# Substitutions in an antibody Fv modelled against a VOC domain-containing protein

A loop asparagine, contacted by both antibody chains, marks the site on the target, a VOC domain-containing protein. All structures and binding outcomes described here come from computation, not measurement.

Target sequence: MKEAVSPFHLAIPVYNLNTCRTFYRDVLGCEEGRSSDHWVDFNFFGHQLVIHYKPKESKADLHTNPVDGKEVPVPHFGVVLSWDIFHAFAEDLKSKNIEFIIEPYTRFEGLVGEQATMFFYDPSGNALEFKAFKDMNQLFAK

Starting Fv: VH: QVQLVQSGAEVKKPGASVKVSCKAFGYTFTDRNIHWVRQAPGQGLEWVGWISAYSGSTNYAQKFQGRVTMTRDTSISTAYMELSRLRSDDTAVYYCARTHSPGYSMFIWGQGTMVTVSS VL: DIQMTQSPSSVSASVGDRVTIACRASESIKHNLNWYQQRPGKAPQLLIYAASSLESGVPSRFSGSGSGTDFTLTINSLQPEDFATYYCQQGWKRPFTFGGGTKLEIK

In silico complex, binder last:
């Protein structure tokens, strides 16, 4: 019997707490948990995300790797959604003030491992990726 | 210091095109979207669209779809807005603006470019 | 499109007065409301973002409040440099729309 997967925990730096608070709460629909003057917890798709205010500093340079002919920022974080939820979420984000790094698109169309992906930054320059697999059994496929 | 510097005033006849430039200073140009907003004389502000300086992807207000083209040249940190088939009601000051952060805050505005369309 | 309605369209006031400007959105924009000040012949300048957050360098006599559809800009103890036009703007959904403006004039 497989056990339920434990929630992931991630803390990220932000350089304007209120802008990022509004982003995760309102734009991404993440419910707030505990908070202070310089951090906020979120229910990030069932995982715990903490945004920590840091004094203004240069945004860390992000490295990119070529993936399917596109430059993908590293590091990035996010979740794998069901196919229908991904596409509904992508259409919602397109109607809003999202500055996509990589617009929603399908990889390996018609092939084993067919998936959709999109990348964007939060207001502090942290990179997010949301993914969906046409067949979720492909998530860990070799 | 962050600054957006726009090209000079233009006078055009109906039916012509105009291309306004916006050169960025004091930050990494590809880090922020460039928005374009216009203001007709004595009127309020109207969003025209944006371009990603990073990818070149664009989003235009429906009113301008098919008449506006936004481009950028990352080698000289410059964004452009071209508006075609000009009409007298396109007479306005055209502003470029950089977002405060990835998002919808219009934080730093260029000085504006007056475009006058008259026969 | 989300319509932004400002009221009043103009206000006459004296130095030292307290002024309140209202902005209403045609649908919920949650906290995604910005306020700009525009002096004659100048580009707009950001005052307030995320409904209530004061932009760096803006005097504390400016404040913003509200969420959802109803928002307020308040200027306490008006100064001579505050006589300008004020715009609200929603940054929630494109096309990003502005209120019609409120002209603040010296009495």
């Amino acid at each position: 019997m497989k056990e339920a997967v434990s929630p992931f925990h991630l803390a990220i730096p932000v350089y304007n707490l209120n802008t990022c608070r509004t982003f995760y709460r309102d734009v991404l629909g993440c419910e707030e948990g505990r908070s202070s003057d310089h951090w906020v917890d979120f229910n990030f798709f069932g995982h715990q995300l903490v945004i920590h205010y840091k004094p203004k500093e240069s945004k860390a340079d992000l490295h990119t790797n070529p993936v399917d002919g596109k430059e993908v920022p590293v590091p990035h974080f996010g979740v794998v959604l069901s196919w229908d939820i991904f596409h509904a979420f992508a259409e919602d984000l397109k109607s809003k003030n999202i500055e996509f790094i990589i617009e929603p698109y399908t990889r390996f169309e018609g092939l084993v491992g067919e998936q959709a992906t999109m990348f964007f930054y939060d207001p502090s320059g942290n990179a997010l990726e949301f993914k969906a697999f046409k067949d979720m059994n492909q998530l860990f496929a070799k | 210091q962050v600054q957006l510097v726009q090209s000079g005033a233009e006078v055009k006849k109906p039916g012509a095109s105009v291309k306004v430039s916006c050169k960025a200073f004091g930050y990494t140009f590809t880090d922020r979207n460039i928005h374009w907003v216009r203001q007709a004389p004595g009127q309020g502000l109207e969003w025209v669209g944006w371009i990603s300086a990073y990818s070149g992807s664009t989003n235009y207000a429906q009113k301008f779809q098919g008449r506006v083209t936004m481009t950028r040249d990352t080698s000289i940190s410059t964004a452009y807005m071209e508006l075609s088939r000009l009409r007298s009601d396109d007479t306005a000051v055209y502003y470029c603006a950089r977002t405060h952060s990835p998002g919808y805050s219009m934080f730093i505005w260029g000085q504006g470019t007056m475009v006058t369309v008259s026969s | 499109d989300i319509q932004m309605t400002q009221s009043p369209s103009s206000v006459s006031a004296s130095v030292g007065d307290r002024v309140t400007i209202a902005c209403r959105a045609s649908e919920s924009i949650k906290h995604n409301l910005n306020w700009y000040q525009q002096r004659p012949g100048k580009a707009p300048q950001l005052l307030i973002y995320a409904a209530s957050s004061l932009e760096s360098g803006v005097p504390s006599r400016f404040s913003g409040s509200g969420s959802g559809t109803d928002f307020t800009l308040t200027i306490n103890s008006l100064q001579p440099e505050d006589f300008a036009t004020y715009y609200c703007q929603q940054g929630w959904k494109r096309p990003f729309t502005f209120g019609g403006g409120t002209k603040l004039e010296i009495k």

Antibody residues carry the prefix H: (heavy) or L: (light), target residues carry none, and numbering is sequential along each chain. In the starting model, H:W50 and L:F96 rest against the asparagine, N97, while CDR-L1 meets the helical residues R25 and D26. Each round is compared with the parent sequence, the best design up to that point.

## Round 1: L:N32L

L:N32L, in CDR-L1, is expected to enhance affinity and enters the parent sequence. The asparagine only grazes T22 and D26, whereas leucine packs against T22 and V27, suggesting that this helix face suits a nonpolar side chain. Elsewhere, H:N33 and H:H35 gain hydrogen bonds to N97, although some packing is lost.

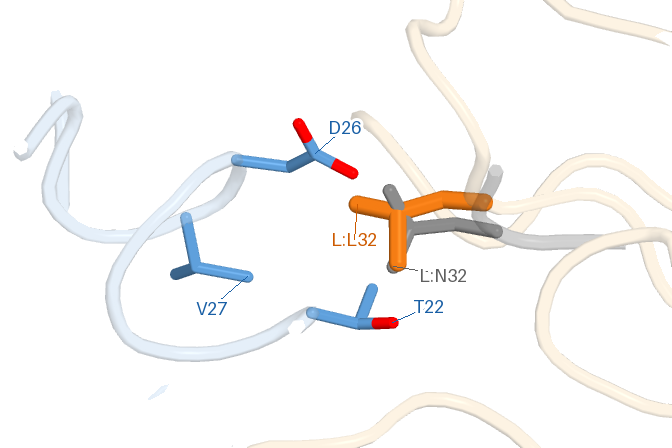
L:N32L beside T22, D26 and V27, with the old side chain gray, the new one orange and target residues blue. Throughout, dashed lines are the polar contacts of just the one model drawn; the description keeps to bonds found in a majority of the models.

## Round 2: L:H31R

The neighboring substitution L:H31R is expected to reduce affinity and is dropped. Histidine packs against and hydrogen-bonds to both R25 and D26. Arginine loses these contacts and brings a positive charge near R25, which is probably unfavorable. Heavy-chain hydrogen bonds to N97 also disappear.

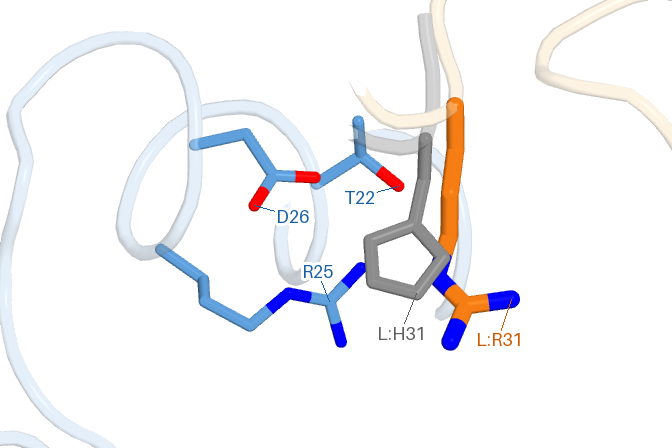
L:H31R with target residues T22, R25 and D26.

## Round 3: H:S101L/L:K30Y

Reduced affinity is predicted for H:S101L/L:K30Y, in CDR-H3 and CDR-L1, so the parent sequence stands. Leucine settles against T19, which serine only brushes, and tyrosine lies against D26 as lysine does. Removal of the charge near D26, or the lost hydrogen bond from H:S105 to N97, may contribute, but neither substitution can be singled out.

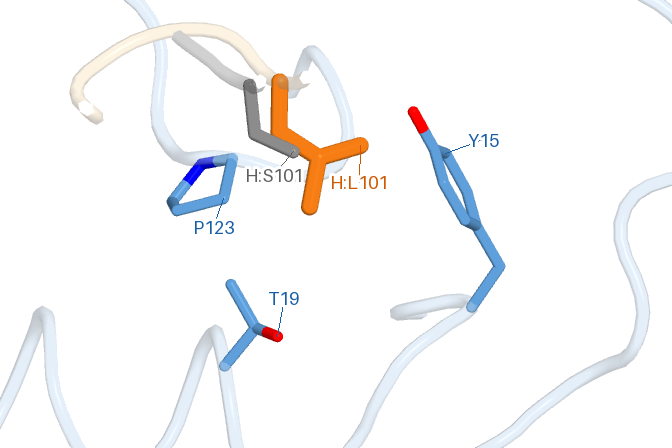
H:S101L with target residues Y15, T19 and P123.

## Round 4: L:K30L

L:K30L is expected to reduce affinity sharply and is not kept. Both side chains pack against D26, and H:H35 loses its hydrogen bond to N97. These contacts do not readily explain so large an effect, although a positive residue plausibly suits the acidic D26 better than a hydrocarbon does.

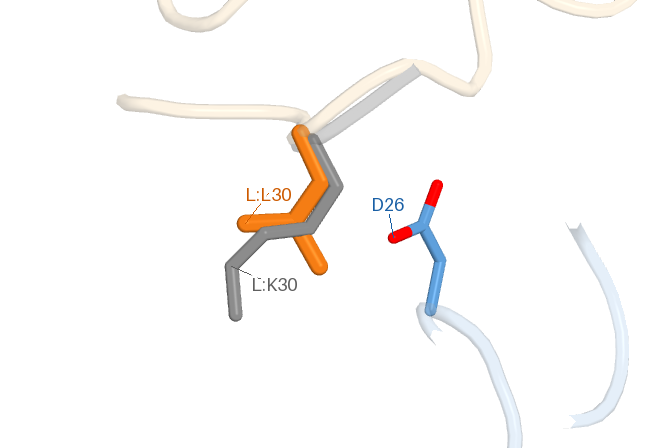
L:K30L beside target residue D26.

## Round 5: H:Y54R

In CDR-H2, H:Y54R is expected to enhance affinity and is carried forward. Tyrosine scarcely reaches the loop residue I101, whereas arginine packs against it. The long, flexible side chain may meet this surface more easily than a rigid ring.

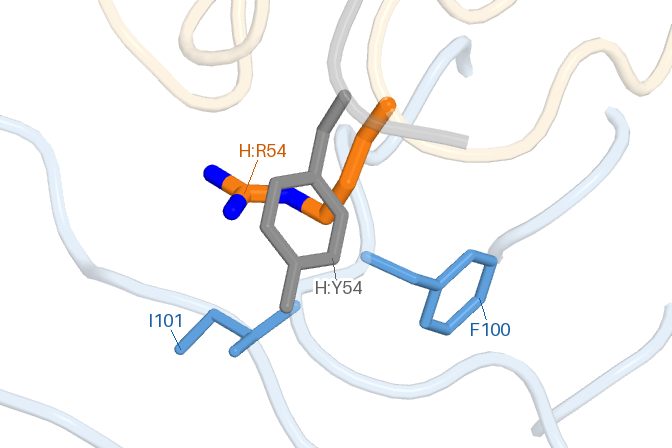
H:Y54R with target residues F100 and I101.

## Round 6: L:H31Y/L:L32N

The CDR-L1 pair L:H31Y/L:L32N is expected to reduce affinity and is set aside. Tyrosine stays against R25 but lacks the histidine's hydrogen bonds to R25 and D26, and the restored asparagine gives up packing with T22 and V27. Round 1 suggests that this reversion accounts for at least part of the decline.

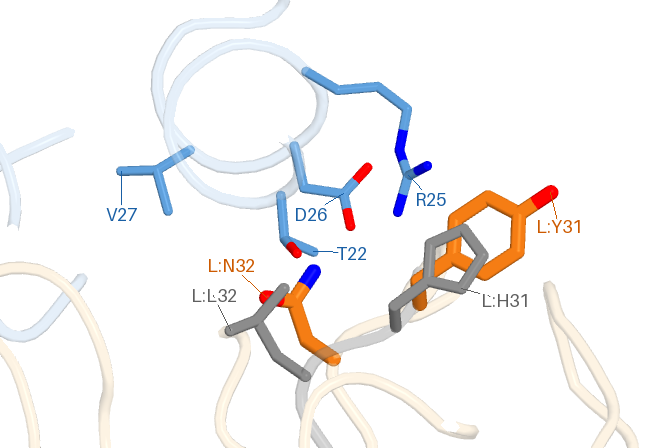
L:H31Y/L:L32N with target residues T22, R25, D26 and V27.

## Round 7: H:P102N/H:G103A

Predicted affinity is essentially unchanged by H:P102N/H:G103A, in CDR-H3, and the parent sequence is retained. In place of proline's contact with P123, asparagine packs against F23, I98 and E99 and hydrogen-bonds to the backbones of E99 and Y121. Alanine, like glycine, makes only glancing contact. The cost of burying a polar group, and lost packing between H:Y104 and T19, may offset the gains.

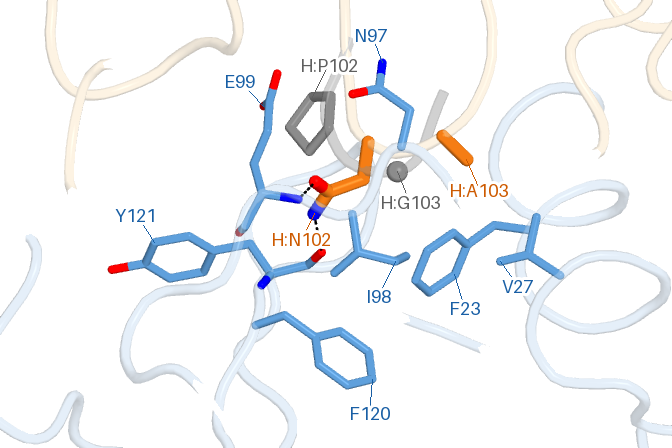
H:P102N/H:G103A with target residues including F23, N97, I98, E99 and Y121.

## Round 8: L:H31R

L:H31R, now in a background containing H:R54, is expected to leave affinity about the same and is not adopted. Arginine again sits near the like charge of R25, but here it packs against that residue and forms a salt bridge with D26. These contacts, absent in round 2, may compensate for the histidine's hydrogen bonds.

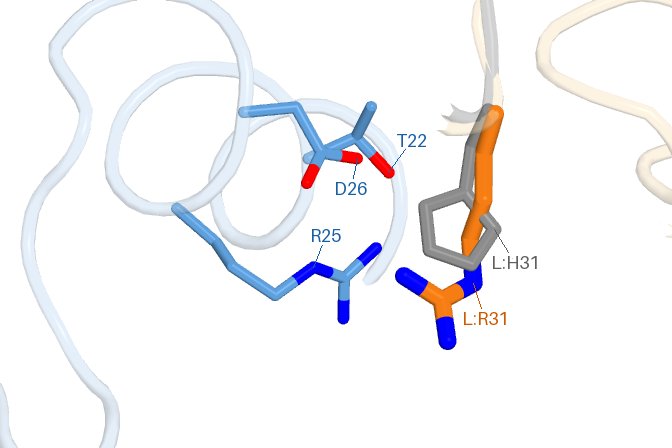
L:H31R beside target residues T22, R25 and D26.

## Round 9: H:R54M

H:R54M is expected to reduce affinity, so arginine stays in CDR-H2. Methionine loses the packing with I101 and finds no lasting partner, although L:K93 gains contact with K96. Together with round 5, this suggests that reaching I101 matters more than being hydrophobic.

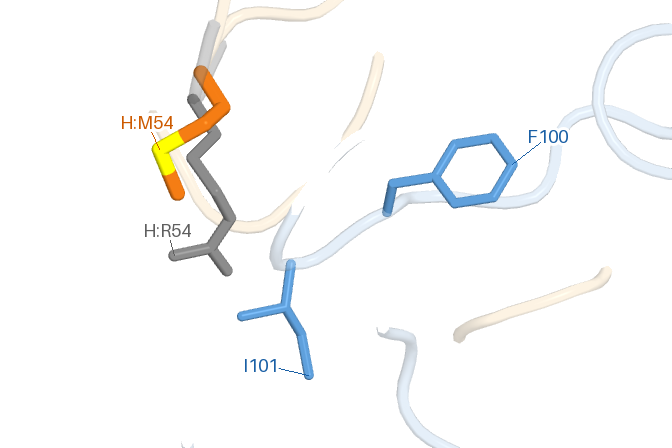
H:R54M with target residues F100 and I101.

## Round 10: H:R32S

A large reduction in affinity is predicted for H:R32S, in CDR-H1, and it is discarded. Arginine only skims E99, and serine makes no persistent contact. Nevertheless, the antibody repositions: H:N33 lets go of N97 and E99, while H:P102 moves against T22, F23 and V27. The arginine may support the binding orientation indirectly.

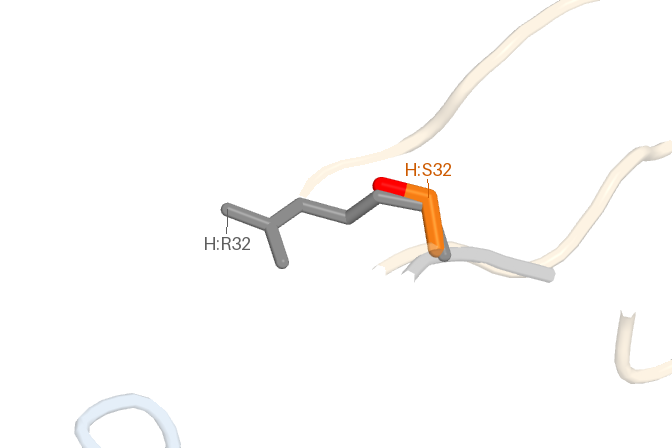
H:R32S, with the old binder superimposed on the new pose and no target residue near enough to draw.

## Round 11: H:N33H/L:K93R

H:N33H/L:K93R, in CDR-H1 and CDR-L3, is expected to enhance affinity, and both substitutions join the parent sequence. Histidine preserves the asparagine's contacts with N97 and E99. Where lysine hardly meets S95, arginine hydrogen-bonds to it, forms a salt bridge with D92 and packs against K96 despite their like charges. The new contacts lie on the light chain, but neither substitution is tested alone.

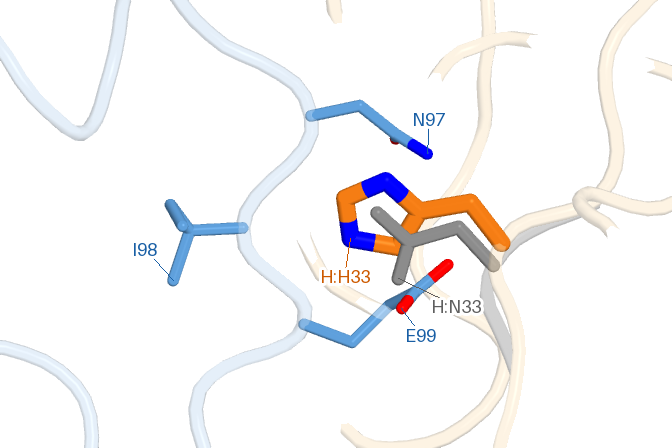
H:N33H with target residues N97, I98 and E99.

## Round 12: H:Y104F

Little change in affinity is expected from H:Y104F, in CDR-H3, and tyrosine is retained. Removing the hydroxyl costs a hydrogen bond to the T19 backbone, while the ring adds F23 and P123 to its packing with T19 and T22. Its backbone still bonds to N97. Extra nonpolar contact appears to balance the loss.

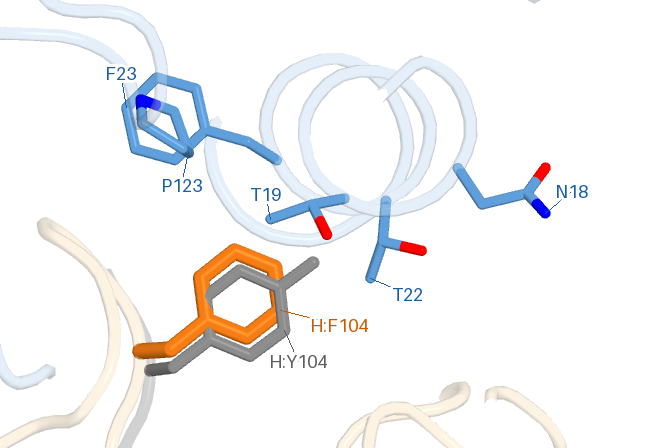
H:Y104F with target residues N18, T19, T22, F23 and P123.

## Round 13: H:R54Y/L:R93Y

H:R54Y/L:R93Y is expected to reduce affinity and is not carried forward. The heavy-chain tyrosine barely reaches I101 and lacks the hydrogen bond that arginine now makes to the F100 backbone. The light-chain tyrosine still meets S95 and K96 but replaces the D92 salt bridge with a hydrogen bond. H:H33 and H:H35 also lose their bonds to N97, although H:S105 gains one. Both substitutions may contribute.

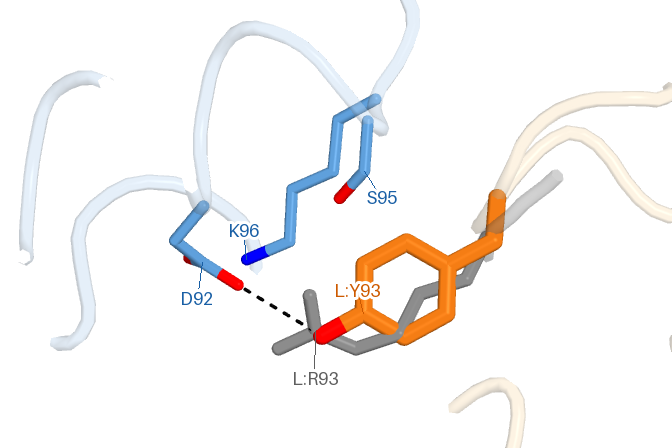
L:R93Y with target residues D92, S95 and K96.

## Round 14: H:T99H

At the base of CDR-H3, H:T99H is expected to reduce affinity, leaving the parent sequence in place. Threonine hydrogen-bonds to E99, whereas histidine bonds to and packs against both N97 and E99. However, H:H33 loses its bond to N97 and H:W50 its packing with K96, so the larger ring may gain contacts at its neighbors' expense.

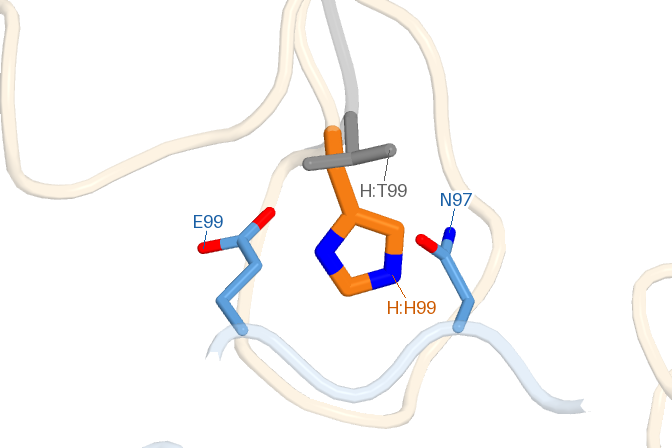
H:T99H with target residues N97 and E99.

## Round 15: H:S105Q/L:R93N

Greatly reduced affinity is expected for H:S105Q/L:R93N, in CDR-H3 and CDR-L3, and the pair is rejected. Glutamine packs against and hydrogen-bonds to N97, which serine only brushes. Asparagine keeps the bond to S95 but gives up the D92 salt bridge and K96 packing. CDR-H2 also loses contacts with K96, I101 and E103, and these losses together probably outweigh the gain.

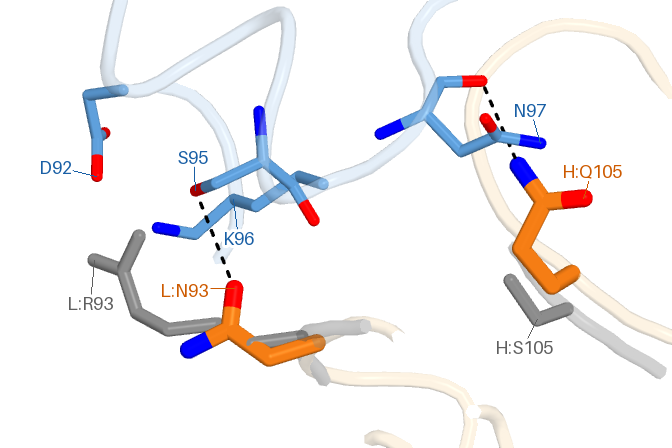
H:S105Q/L:R93N with target residues D92, S95, K96 and N97.

## Round 16: H:S55R/H:S105R

H:S55R/H:S105R, in CDR-H2 and CDR-H3, is expected to reduce affinity markedly and is not retained. H:R55 trades serine's hydrogen bond to E103 for a salt bridge with E99 and a bond to the F100 backbone. H:R105 bonds to T19, where serine lightly meets N97. The antibody shifts, and H:H33 loses N97 and E99, suggesting that the original arrangement cannot accommodate one or both arginines.

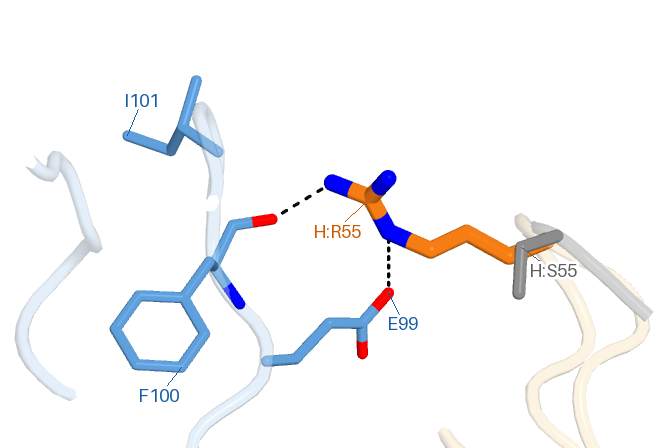
H:S55R with target residues E99, F100 and I101, the old binder superimposed on the new pose.

## Final design and target preferences

The best design is that of round 11, carrying H:N33H/H:Y54R/L:N32L/L:K93R. Together these substitutions are expected to enhance affinity greatly over the starting Fv, and the interface is modelled with confidence.

Final Fv: VH: QVQLVQSGAEVKKPGASVKVSCKAFGYTFTDRHIHWVRQAPGQGLEWVGWISARSGSTNYAQKFQGRVTMTRDTSISTAYMELSRLRSDDTAVYYCARTHSPGYSMFIWGQGTMVTVSS VL: DIQMTQSPSSVSASVGDRVTIACRASESIKHLLNWYQQRPGKAPQLLIYAASSLESGVPSRFSGSGSGTDFTLTINSLQPEDFATYYCQQGWRRPFTFGGGTKLEIK

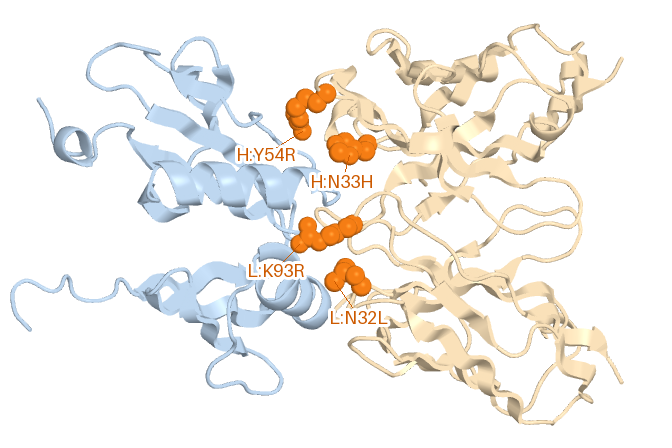
The final complex, with the target pale blue, the binder pale orange and side chains that differ from the start as orange spheres.

The predictions favor a binder that surrounds N97 with hydrogen bonds, from H:H33, H:H35 and the CDR-H3 backbone, and with aromatic packing from H:W50 and L:F96. On either side, they favor arginine at L:93 to reach D92 and S95, and at H:54 to reach F100 and I101. Small hydroxyl residues at H:55, H:57 and H:99 serve the acidic E103 and E99. Along the T22–V27 helix, the preferred set is leucine at L:32, histidine at L:31 and lysine at L:30, while H:104 accepts tyrosine or phenylalanine.

The predictions disfavor leucine at L:30, serine at H:32, histidine at H:99 and the tested pairs that enlarge H:S105 or replace L:R93. Added local contacts repeatedly fail to improve predicted affinity when established contacts with the K96–E103 loop are lost.